# Antibody mutations against a Burkholderia LysR family regulator

The target was a LysR family transcriptional regulator from Burkholderia: MEIPLCMRYRRCEIRACALVEPLAGEGLELGALYQPLAVVCWNDAGGRHEAPLLDPKHHVFRSDADAVRLSIALAKRFIDTKLAAAPMPAG

The starting antibody Fv, numbered sequentially along each chain, was: VH: EVQLVQSGAEVKKPGASVKVSCKASGYWFRASNMHWVRQAPGQGLEWIGYINVFTGRTTYRRKFQGRVTMTADTSTSTVYMELSSLRSEDTAVYYCARFDMKTKALGYWGQGTLVTVSS VL: DVQVTQSPSSLSASVGDRVTITCRSSQSLLYGDGKNYLSWYLHKPGKAPQLLIYEGSNRASGVPDRFSGSGSGTDFTLTISSLQPEDFATYYCQQYYNKEGTFGQGTKVEIK

Folding the sequences together gives this model.
């Protein structure tokens, strides 16, 4: 039943969510933590494309809202830096 | 509508390996965690580990470290658990179970796969 | 790692009885978000386990209201207010506070 946050940014669709992942305790706060996840989808002359995006620093969060915020930021940065050659409407 | 369908029963000799599959449908497979739990005859439920499908990262219970490998194939929405160096005490029903982000518990389970290890 | 221990290991009961099963954790399962990371499952031979209770006290979808969970921190209780014929099964608690997802050893509820 959990559905990702879906939004458009420029000519792309962003799907963002927070995945709950419990951590093993080693003197840290114990419990489930949220991992940011994002997928960017777009179309061009070569067809439909999908890019799953990993957080390169492997952040985890105590708040699902904070994880989703990072997911969206990762997606927007990917669109702005890797897809910049494509026509990008002002957002 | 979440469904987890596992591969059929297996009979193996000691020292062999077994690879059980779990095909998922009805949810966003890529952004999920899949757990594996087994029950040997006359025993309780035993957690084996889980895979983060998105990253491929795995966490295994210490007793299975070095013998278990979990993988995911997003093109087929399938998770695999391979257990090597089988022993008779590995005879069990093996379940995949999806971690449900709303309940933060194992809310959806496969039908189970009987693995029998006998000489 | 986090250990959970159930009590009793087995019990005999009649239809209509009130049944209480306890689960004790080696450390608190109450996280900084105010939630207890403990669940309860029912398991019958030949069937997949079924989630009954999550977060210590919340009933999963479709679970009858005769099942209730209570407790916090290290001590948790599953109560069946009036035992029905379909409730004879083995019950497991599971902590999911850390990555290992440890199950209790189980409590077998048998017909008297």
């Amino acid at each position: 039943m959990e559905i990702p946050l879906c939004m458009r940014y420029r000519r792309c669709e962003i799907r963002a969510c927070a995945l709950v992942e419990p951590l093993a305790g080693e003197g840290l706060e114990l419990g489930a933590l949220y991992q940011p996840l994002a997928v960017v989808c777009w179309n061009d002359a070569g067809g439909r494309h999908e890019a799953p995006l990993l957080d390169p620093k492997h952040h985890v969060f105590r708040s699902d809202a904070d994880a989703v915020r990072l997911s969206i930021a990762l997606a927007k940065r990917f669109i702005d830096t890797k897809l910049a050659a494509a026509p990008m409407p002002a957002g | 509508e979440v469904q987890l369908v596992q591969s059929g029963a297996e009979v193996k000799k000691p020292g062999a390996s077994v690879k059980v599959s779990c095909k998922a449908s009805g949810y966003w497979f890529r952004a999920s965690n899949m757990h594996w739990v087994r029950q040997a005859p006359g025993q309780g439920l035993e957690w084996i580990g889980y895979i983060n499908v998105f990253t491929g990262r795995t966490t295994y219970r210490r007793k299975f470290q070095g013998r278990v490998t979990m993988t995911a194939d997003t093109s087929t929405s399938t998770v695999y658990m391979e257990l090597s160096s089988l022993r008779s005490e590995d005879t069990a029903v093996y379940y995949c179970a999806r971690f449900d982000m709303k309940t933060k518990a194992l809310g959806y389970w496969g039908q189970g796969t009987l693995v029998t290890v006998s000489s | 790692d986090v250990q959970v221990t159930q009590s009793p290991s087995s019990l005999s009961a009649s239809v209509g009885d009130r049944v209480t099963i306890t689960c004790r954790s080696s450390q608190s399962l109450l996280y900084g978000d105010g939630k207890n990371y403990l669940s309860w499952y029912l398991h019958k031979p030949g069937k997949a386990p079924q989630l009954l209770i999550y977060e210590g006290s919340n009933r999963a979808s479709g679970v009858p209201d005769r099942f209730s969970g209570s407790g916090s921190g290290t001590d948790f209780t599953l109560t069946i207010s009036s035992l029905q014929p379909e409730d004879f099964a083995t019950y497991y608690c599971q902590q999911y506070y850390n990555k290992e997802g440890t199950f209790g050893q189980g409590t077998k509820v048998e017909i008297k």

All structures and changes in binding described here were computed, not measured.

## Heavy-chain R30W + light-chain N98G

Heavy-chain Arg30, in CDR-H1, formed a salt bridge with target Glu50 and lay against Pro52, while light-chain Asn98, in CDR-L3, grazed target residues 22–25. The predicted consequence of the pair was strengthened binding, making this the running best.

Trp30 gave up the salt bridge and covered target Val39 and Pro52, while Gly98 made little contact. A broad ring probably suited that nonpolar patch, although neither mutation was tested alone.

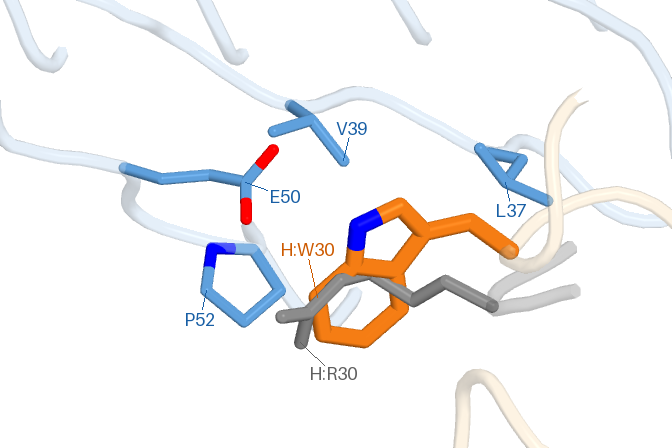
Heavy-chain R30W near target Val39, Glu50 and Pro52, with the old side chain gray, the new one orange and target residues blue. The close-ups each come from a single predicted structure, whose polar contacts are dashed; the description keeps to bonds found in a majority of the models.

## Heavy-chain W28Y

Trp28, in CDR-H1, spanned target Pro4 and the strand residues Arg15, Cys17, Leu37 and Val39. With W28Y in place, predicted binding was far weaker than for the running best. No reliable pose emerged to explain the loss.

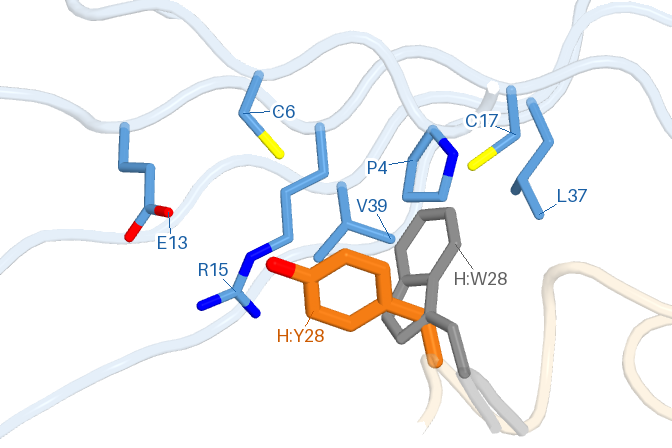
Heavy-chain W28Y near target Pro4, Arg15, Cys17, Leu37 and Val39.

## Heavy-chain W28F

Phenylalanine next replaced Trp28 over the same strands. Compared with the running best, this mutant showed a loss of predicted affinity. Its pose was also uncertain, so the smaller ring was only a possible cause, and Trp28 stayed.

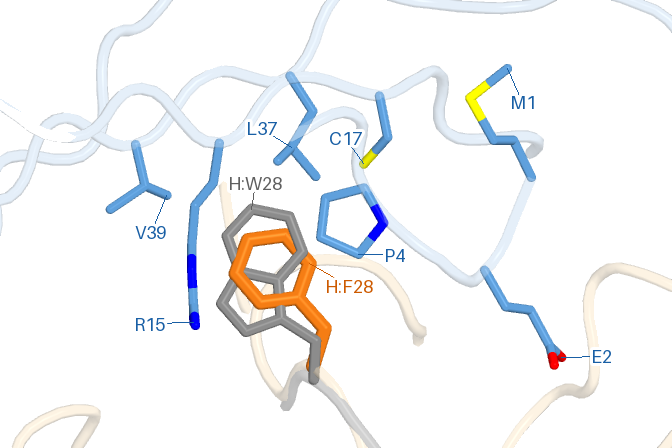
Heavy-chain W28F near target Pro4, Arg15, Cys17, Leu37 and Val39.

## Heavy-chain F54L

Phe54, in CDR-H2, sat against target Leu37, Pro52 and Leu54. For F54L, the computed result was a large loss of binding relative to the running best. The complex could not be modelled with confidence, but leucine may have filled this hydrophobic patch less well than a flat ring.

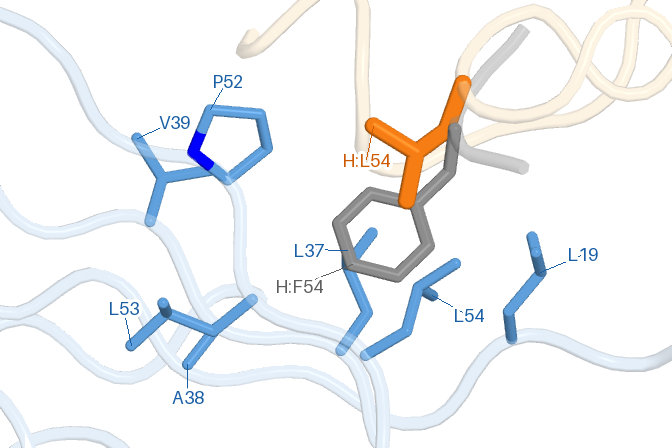
Heavy-chain F54L near target Leu37, Pro52 and Leu54.

## Heavy-chain N33F

Asn33, in CDR-H1, only brushed target Leu19, Val20 and Glu21 in the running best. The expected effect of N33F was stronger binding, and the mutation was kept.

Phe33 lay along all of these and target Pro22, which heavy-chain His35 now also contacted. The added burial probably outweighed a lost hydrogen bond between heavy-chain Asn52 and target Gln35.

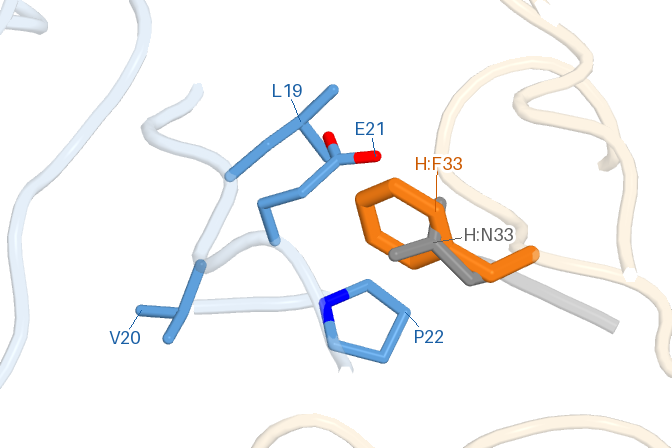
Heavy-chain N33F near target Leu19, Val20, Glu21 and Pro22.

## Heavy-chain M101Q

Met101, in CDR-H3, touched target Glu2, Leu19 and Val20, and its backbone hydrogen-bonded to Glu2. M101Q strengthened predicted binding and was carried forward.

Gln101 preserved those contacts and added a hydrogen bond to the backbone of target Val20. Glutamine has roughly methionine's reach but ends in an amide, which likely suited the exposed backbone there.

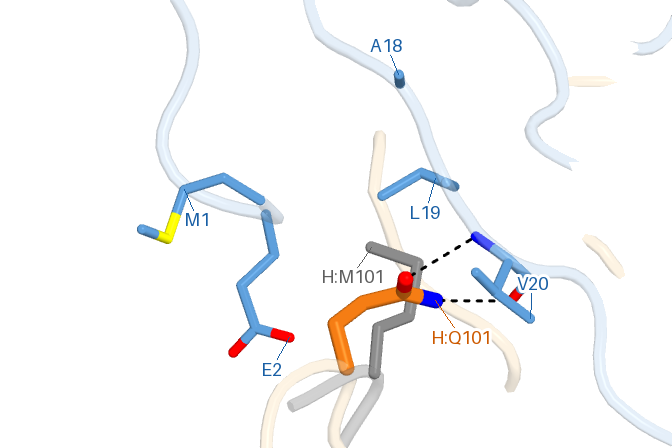
Heavy-chain M101Q near target Glu2, Leu19 and Val20.

## Heavy-chain H35W + T55N

His35, in CDR-H1, rested on target Pro22, and Thr55, in CDR-H2, on target Leu54. With both mutations in place, modelled binding was weaker than for the running best.

Trp35 additionally reached target Leu23, but Asn55 made only glancing contacts, and heavy-chain Phe33 and Tyr50 lost interactions with target Glu21. Either crowding by tryptophan or the loss of threonine's packing could have been responsible.

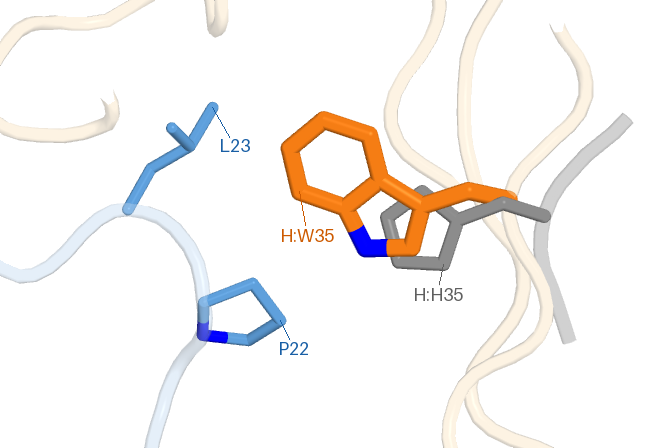
Heavy-chain H35W near target Pro22 and Leu23.

## Light-chain Y96L + G98H

In CDR-L3, Tyr96 scarcely reached target Leu23, and Gly98 skimmed target Leu23 and Gly25. Against the running best, the double mutant showed a gain in predicted affinity, and both mutations were kept.

Leu96 nestled against target Leu23, and their backbones formed a hydrogen bond, while His98 remained peripheral. The contacts pointed to a closer fit at position 96, though the mutations were not separated.

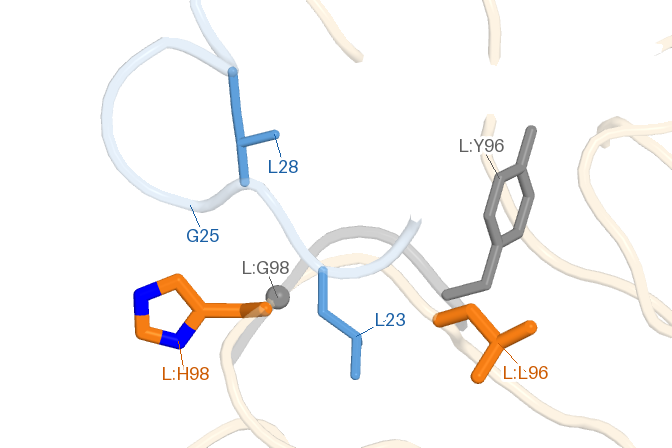
Light-chain Y96L + G98H near target Leu23, Gly25 and Leu28.

## Heavy-chain W28M

Trp28 still covered target Pro4, Arg15, Cys17, Leu37 and Val39. Computed binding for W28M fell far below that of the running best. Met28 retained only target Arg15 and Val39, suggesting that a slender, flexible side chain could not cover this wide surface.

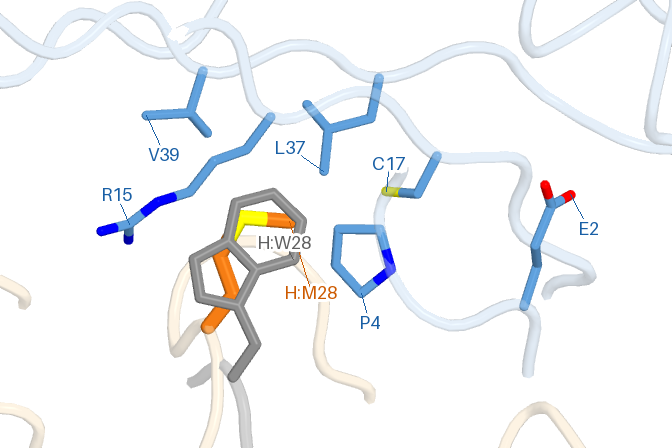
Heavy-chain W28M near target Pro4, Arg15, Cys17, Leu37 and Val39.

## Heavy-chain W30F + light-chain L96F

Heavy-chain Trp30 contacted target Val39, Glu50 and Pro52, by now with a hydrogen bond to Glu50, while light-chain Leu96 held target Leu23. The expected effect of the pair was much weaker binding.

Phe30, lacking tryptophan's ring NH, kept only target Val39. Phe96 still touched target Leu23 but lost the backbone hydrogen bond. Either loss may have mattered, and neither mutation was kept.

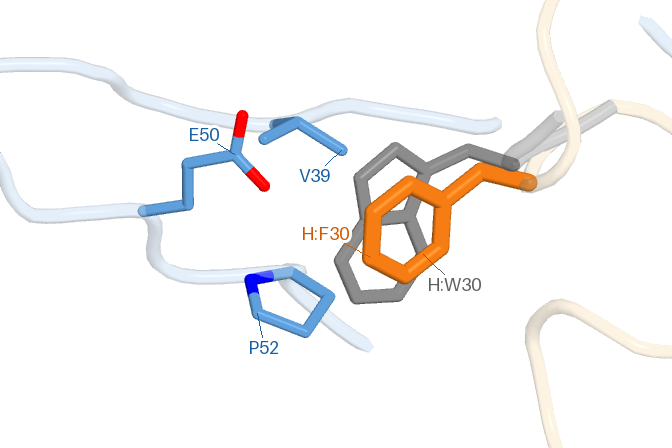
Heavy-chain W30F near target Val39, Glu50 and Pro52.

## Light-chain Y31L

Tyr31, in CDR-L1, leaned on Leu28 in a target helix. The predicted consequence of Y31L was preserved binding. Leu31 touched target Leu28, Glu29 and Gly31, but the wider contact brought no clear benefit, so Tyr31 stayed.

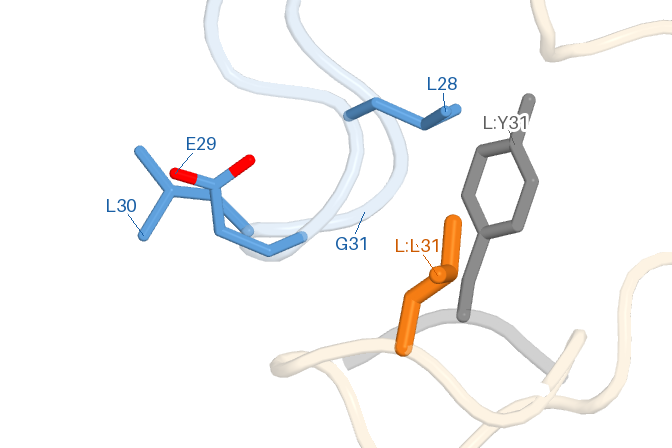
Light-chain Y31L near target Leu28, Glu29 and Gly31.

## Heavy-chain Q101R

Gln101 contacted target Glu2, Leu19 and Val20, with hydrogen bonds to Glu2 and the Val20 backbone. With Q101R in place, predicted binding was weaker than for the running best.

Arg101 formed a salt bridge with target Asp64 and a hydrogen bond to the Ala18 backbone, but lost glutamine's hydrogen bonds and its Leu19 contact. The new charge pair apparently did not repay the poorer local fit.

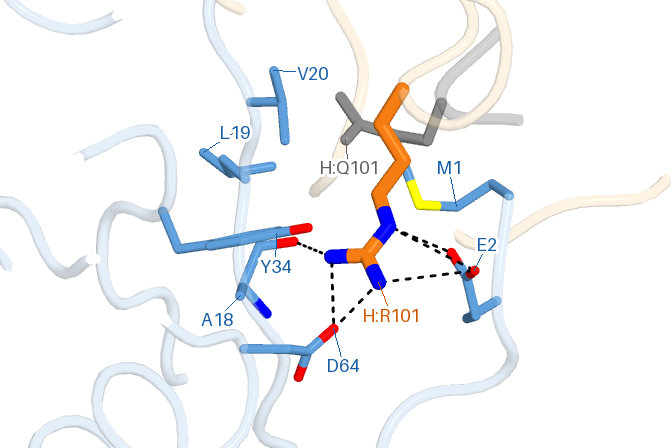
Heavy-chain Q101R near target Glu2, Ala18, Val20 and Asp64.

## Heavy-chain F33Y + F54L

Phe33 lined target residues 19–22, and Phe54 met target Leu37, Pro52 and Leu54. Relative to the running best, this mutant showed a large loss of modelled affinity.

Tyr33 gained hydrogen bonds to target Gln35 and the Val20 backbone but lost contact with Glu21, while Leu54 kept phenylalanine's partners. F54L had already fared badly alone and could have explained the loss, leaving the effect of F33Y unknown.

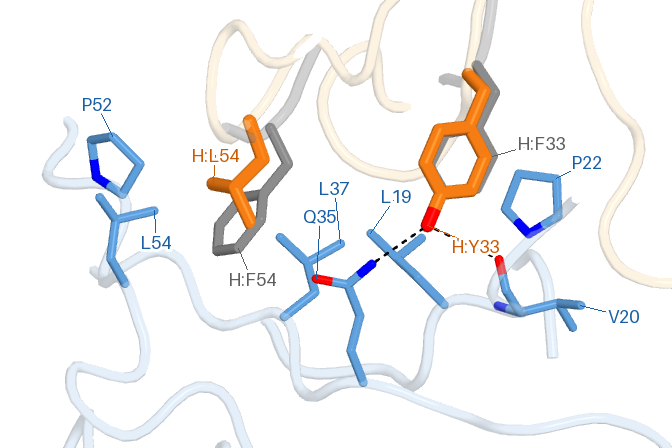
Heavy-chain F33Y + F54L near target Val20, Gln35, Leu37, Pro52 and Leu54.

## Light-chain L96M

Leu96 engaged target Leu23 through both packing and a backbone hydrogen bond. Computed binding for L96M was on a par with the running best, which kept Leu96. Met96 maintained both interactions and also touched target Pro22, suggesting that either aliphatic side chain let the backbones meet.

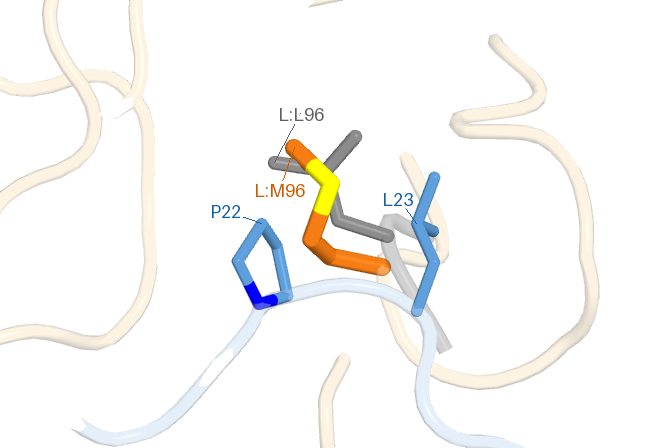
Light-chain L96M near target Pro22 and Leu23.

## Light-chain Y97F

Tyr97, in CDR-L3, lay against target Leu28. Y97F was expected to make binding neither stronger nor weaker, and was not adopted. Phe97 kept that contact and added target Val20, so the hydroxyl seemed dispensable.

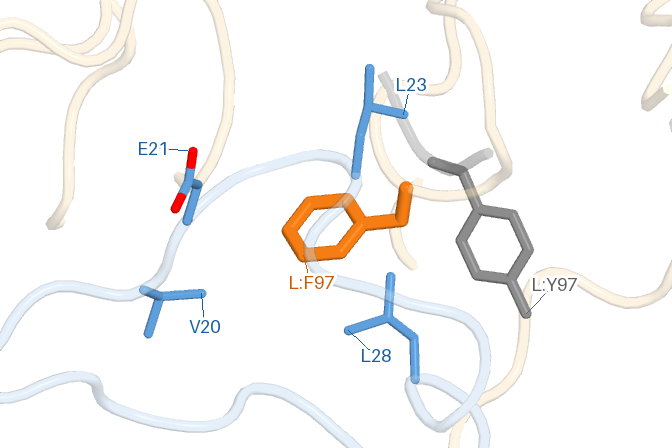
Light-chain Y97F near target Val20 and Leu28.

## Heavy-chain W28F + light-chain E100Y

Heavy-chain Trp28 covered target Pro4 and the nearby strands, whereas light-chain Glu100, in CDR-L3, hardly met target Leu23. Together the mutations preserved predicted binding, and the running best stood.

Phe28 retained all of tryptophan's partners, and Tyr100 stayed at the margin. This pair alone could not show whether E100Y was offsetting a cost of W28F.

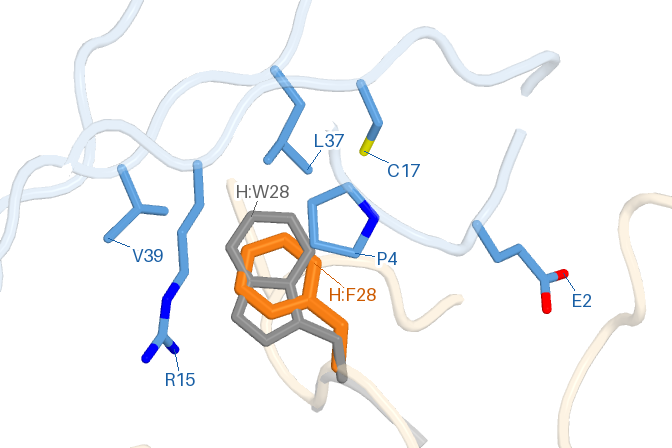
Heavy-chain W28F, from the double mutant, near target Pro4, Arg15, Cys17, Leu37 and Val39.

## Heavy-chain W28F on the later running best

Trp28, on the same target patch, was then replaced by phenylalanine alone. With W28F in place, modelled binding was about the same as for the running best, which kept Trp28.

Phe28 again reached the whole patch, so it needed no help from E100Y. Because W28F had fared worse earlier, the mutations adopted since may have made the smaller ring tolerable.

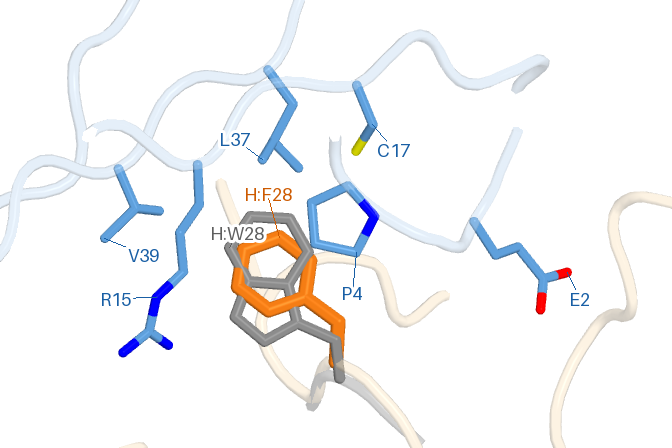
Heavy-chain W28F near target Pro4, Arg15, Cys17, Leu37 and Val39.

## Heavy-chain F99L + D100N

In CDR-H3, Phe99 rested on target Pro22, and Asp100 sat near the similarly charged target Glu2. Compared with the running best, the double mutant lost predicted affinity.

Leu99 still touched target Pro22, and neutral Asn100 grazed target Glu2. Losing an aromatic ring against proline may have cost more than relieving the repulsion gained, but the contacts did not settle this.

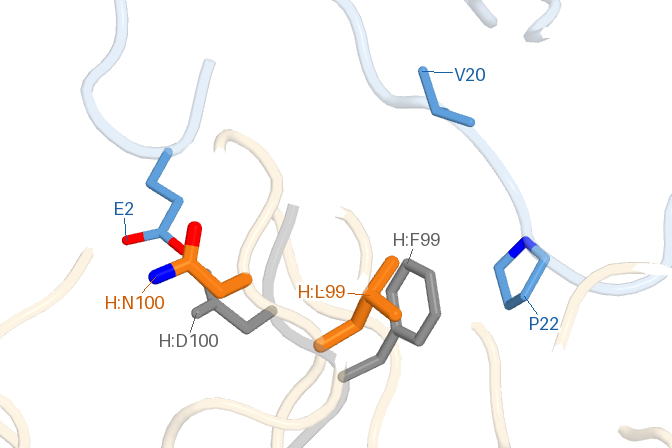
Heavy-chain F99L + D100N near target Glu2, Val20 and Pro22.

## The overall best design

The best design carried heavy-chain R30W + N33F + M101Q and light-chain Y96L + N98H, the last by way of glycine. Its predicted binding was far stronger than that of the start, and its interface was modelled with confidence.

Its sequence was: VH: EVQLVQSGAEVKKPGASVKVSCKASGYWFWASFMHWVRQAPGQGLEWIGYINVFTGRTTYRRKFQGRVTMTADTSTSTVYMELSSLRSEDTAVYYCARFDQKTKALGYWGQGTLVTVSS VL: DVQVTQSPSSLSASVGDRVTITCRSSQSLLYGDGKNYLSWYLHKPGKAPQLLIYEGSNRASGVPDRFSGSGSGTDFTLTISSLQPEDFATYYCQQLYHKEGTFGQGTKVEIK

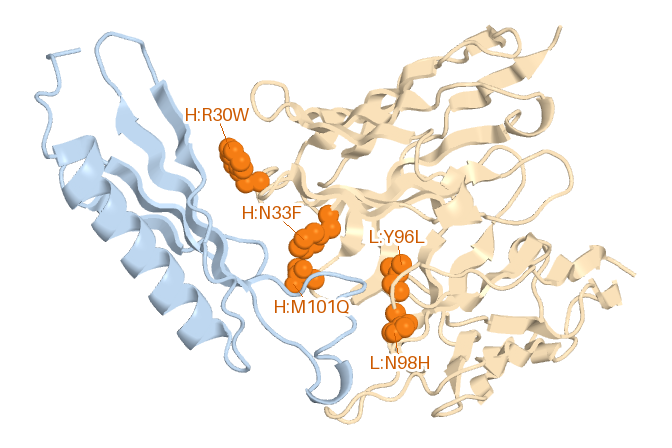
The whole final complex, with the target pale blue, the binder pale orange and side chains that differ from the start as orange spheres.

## What this target wants from a binder

The predictions favored heavy-chain aromatic rings over the target's nonpolar surfaces: Trp28 across the strands, Trp30 by target Val39, Glu50 and Pro52, Phe33 along target residues 19–22, and Phe54 against target Leu37, Pro52 and Leu54. Phenylalanine served at heavy-chain 28 only in the improved background.

They also favored hydrogen bonds to the target's backbone, with glutamine at heavy-chain 101 reaching Val20 and leucine or methionine at light-chain 96 pairing with Leu23. Light-chain 31 and 97 tolerated the hydrophobic replacements tried.

The predictions argued against tyrosine or methionine at heavy-chain 28, leucine at 54 and arginine at 101. Heavy-chain W30F, F33Y, H35W, T55N, F99L and D100N, and light-chain L96F, appeared only in disfavored pairs, so their individual effects remained uncertain.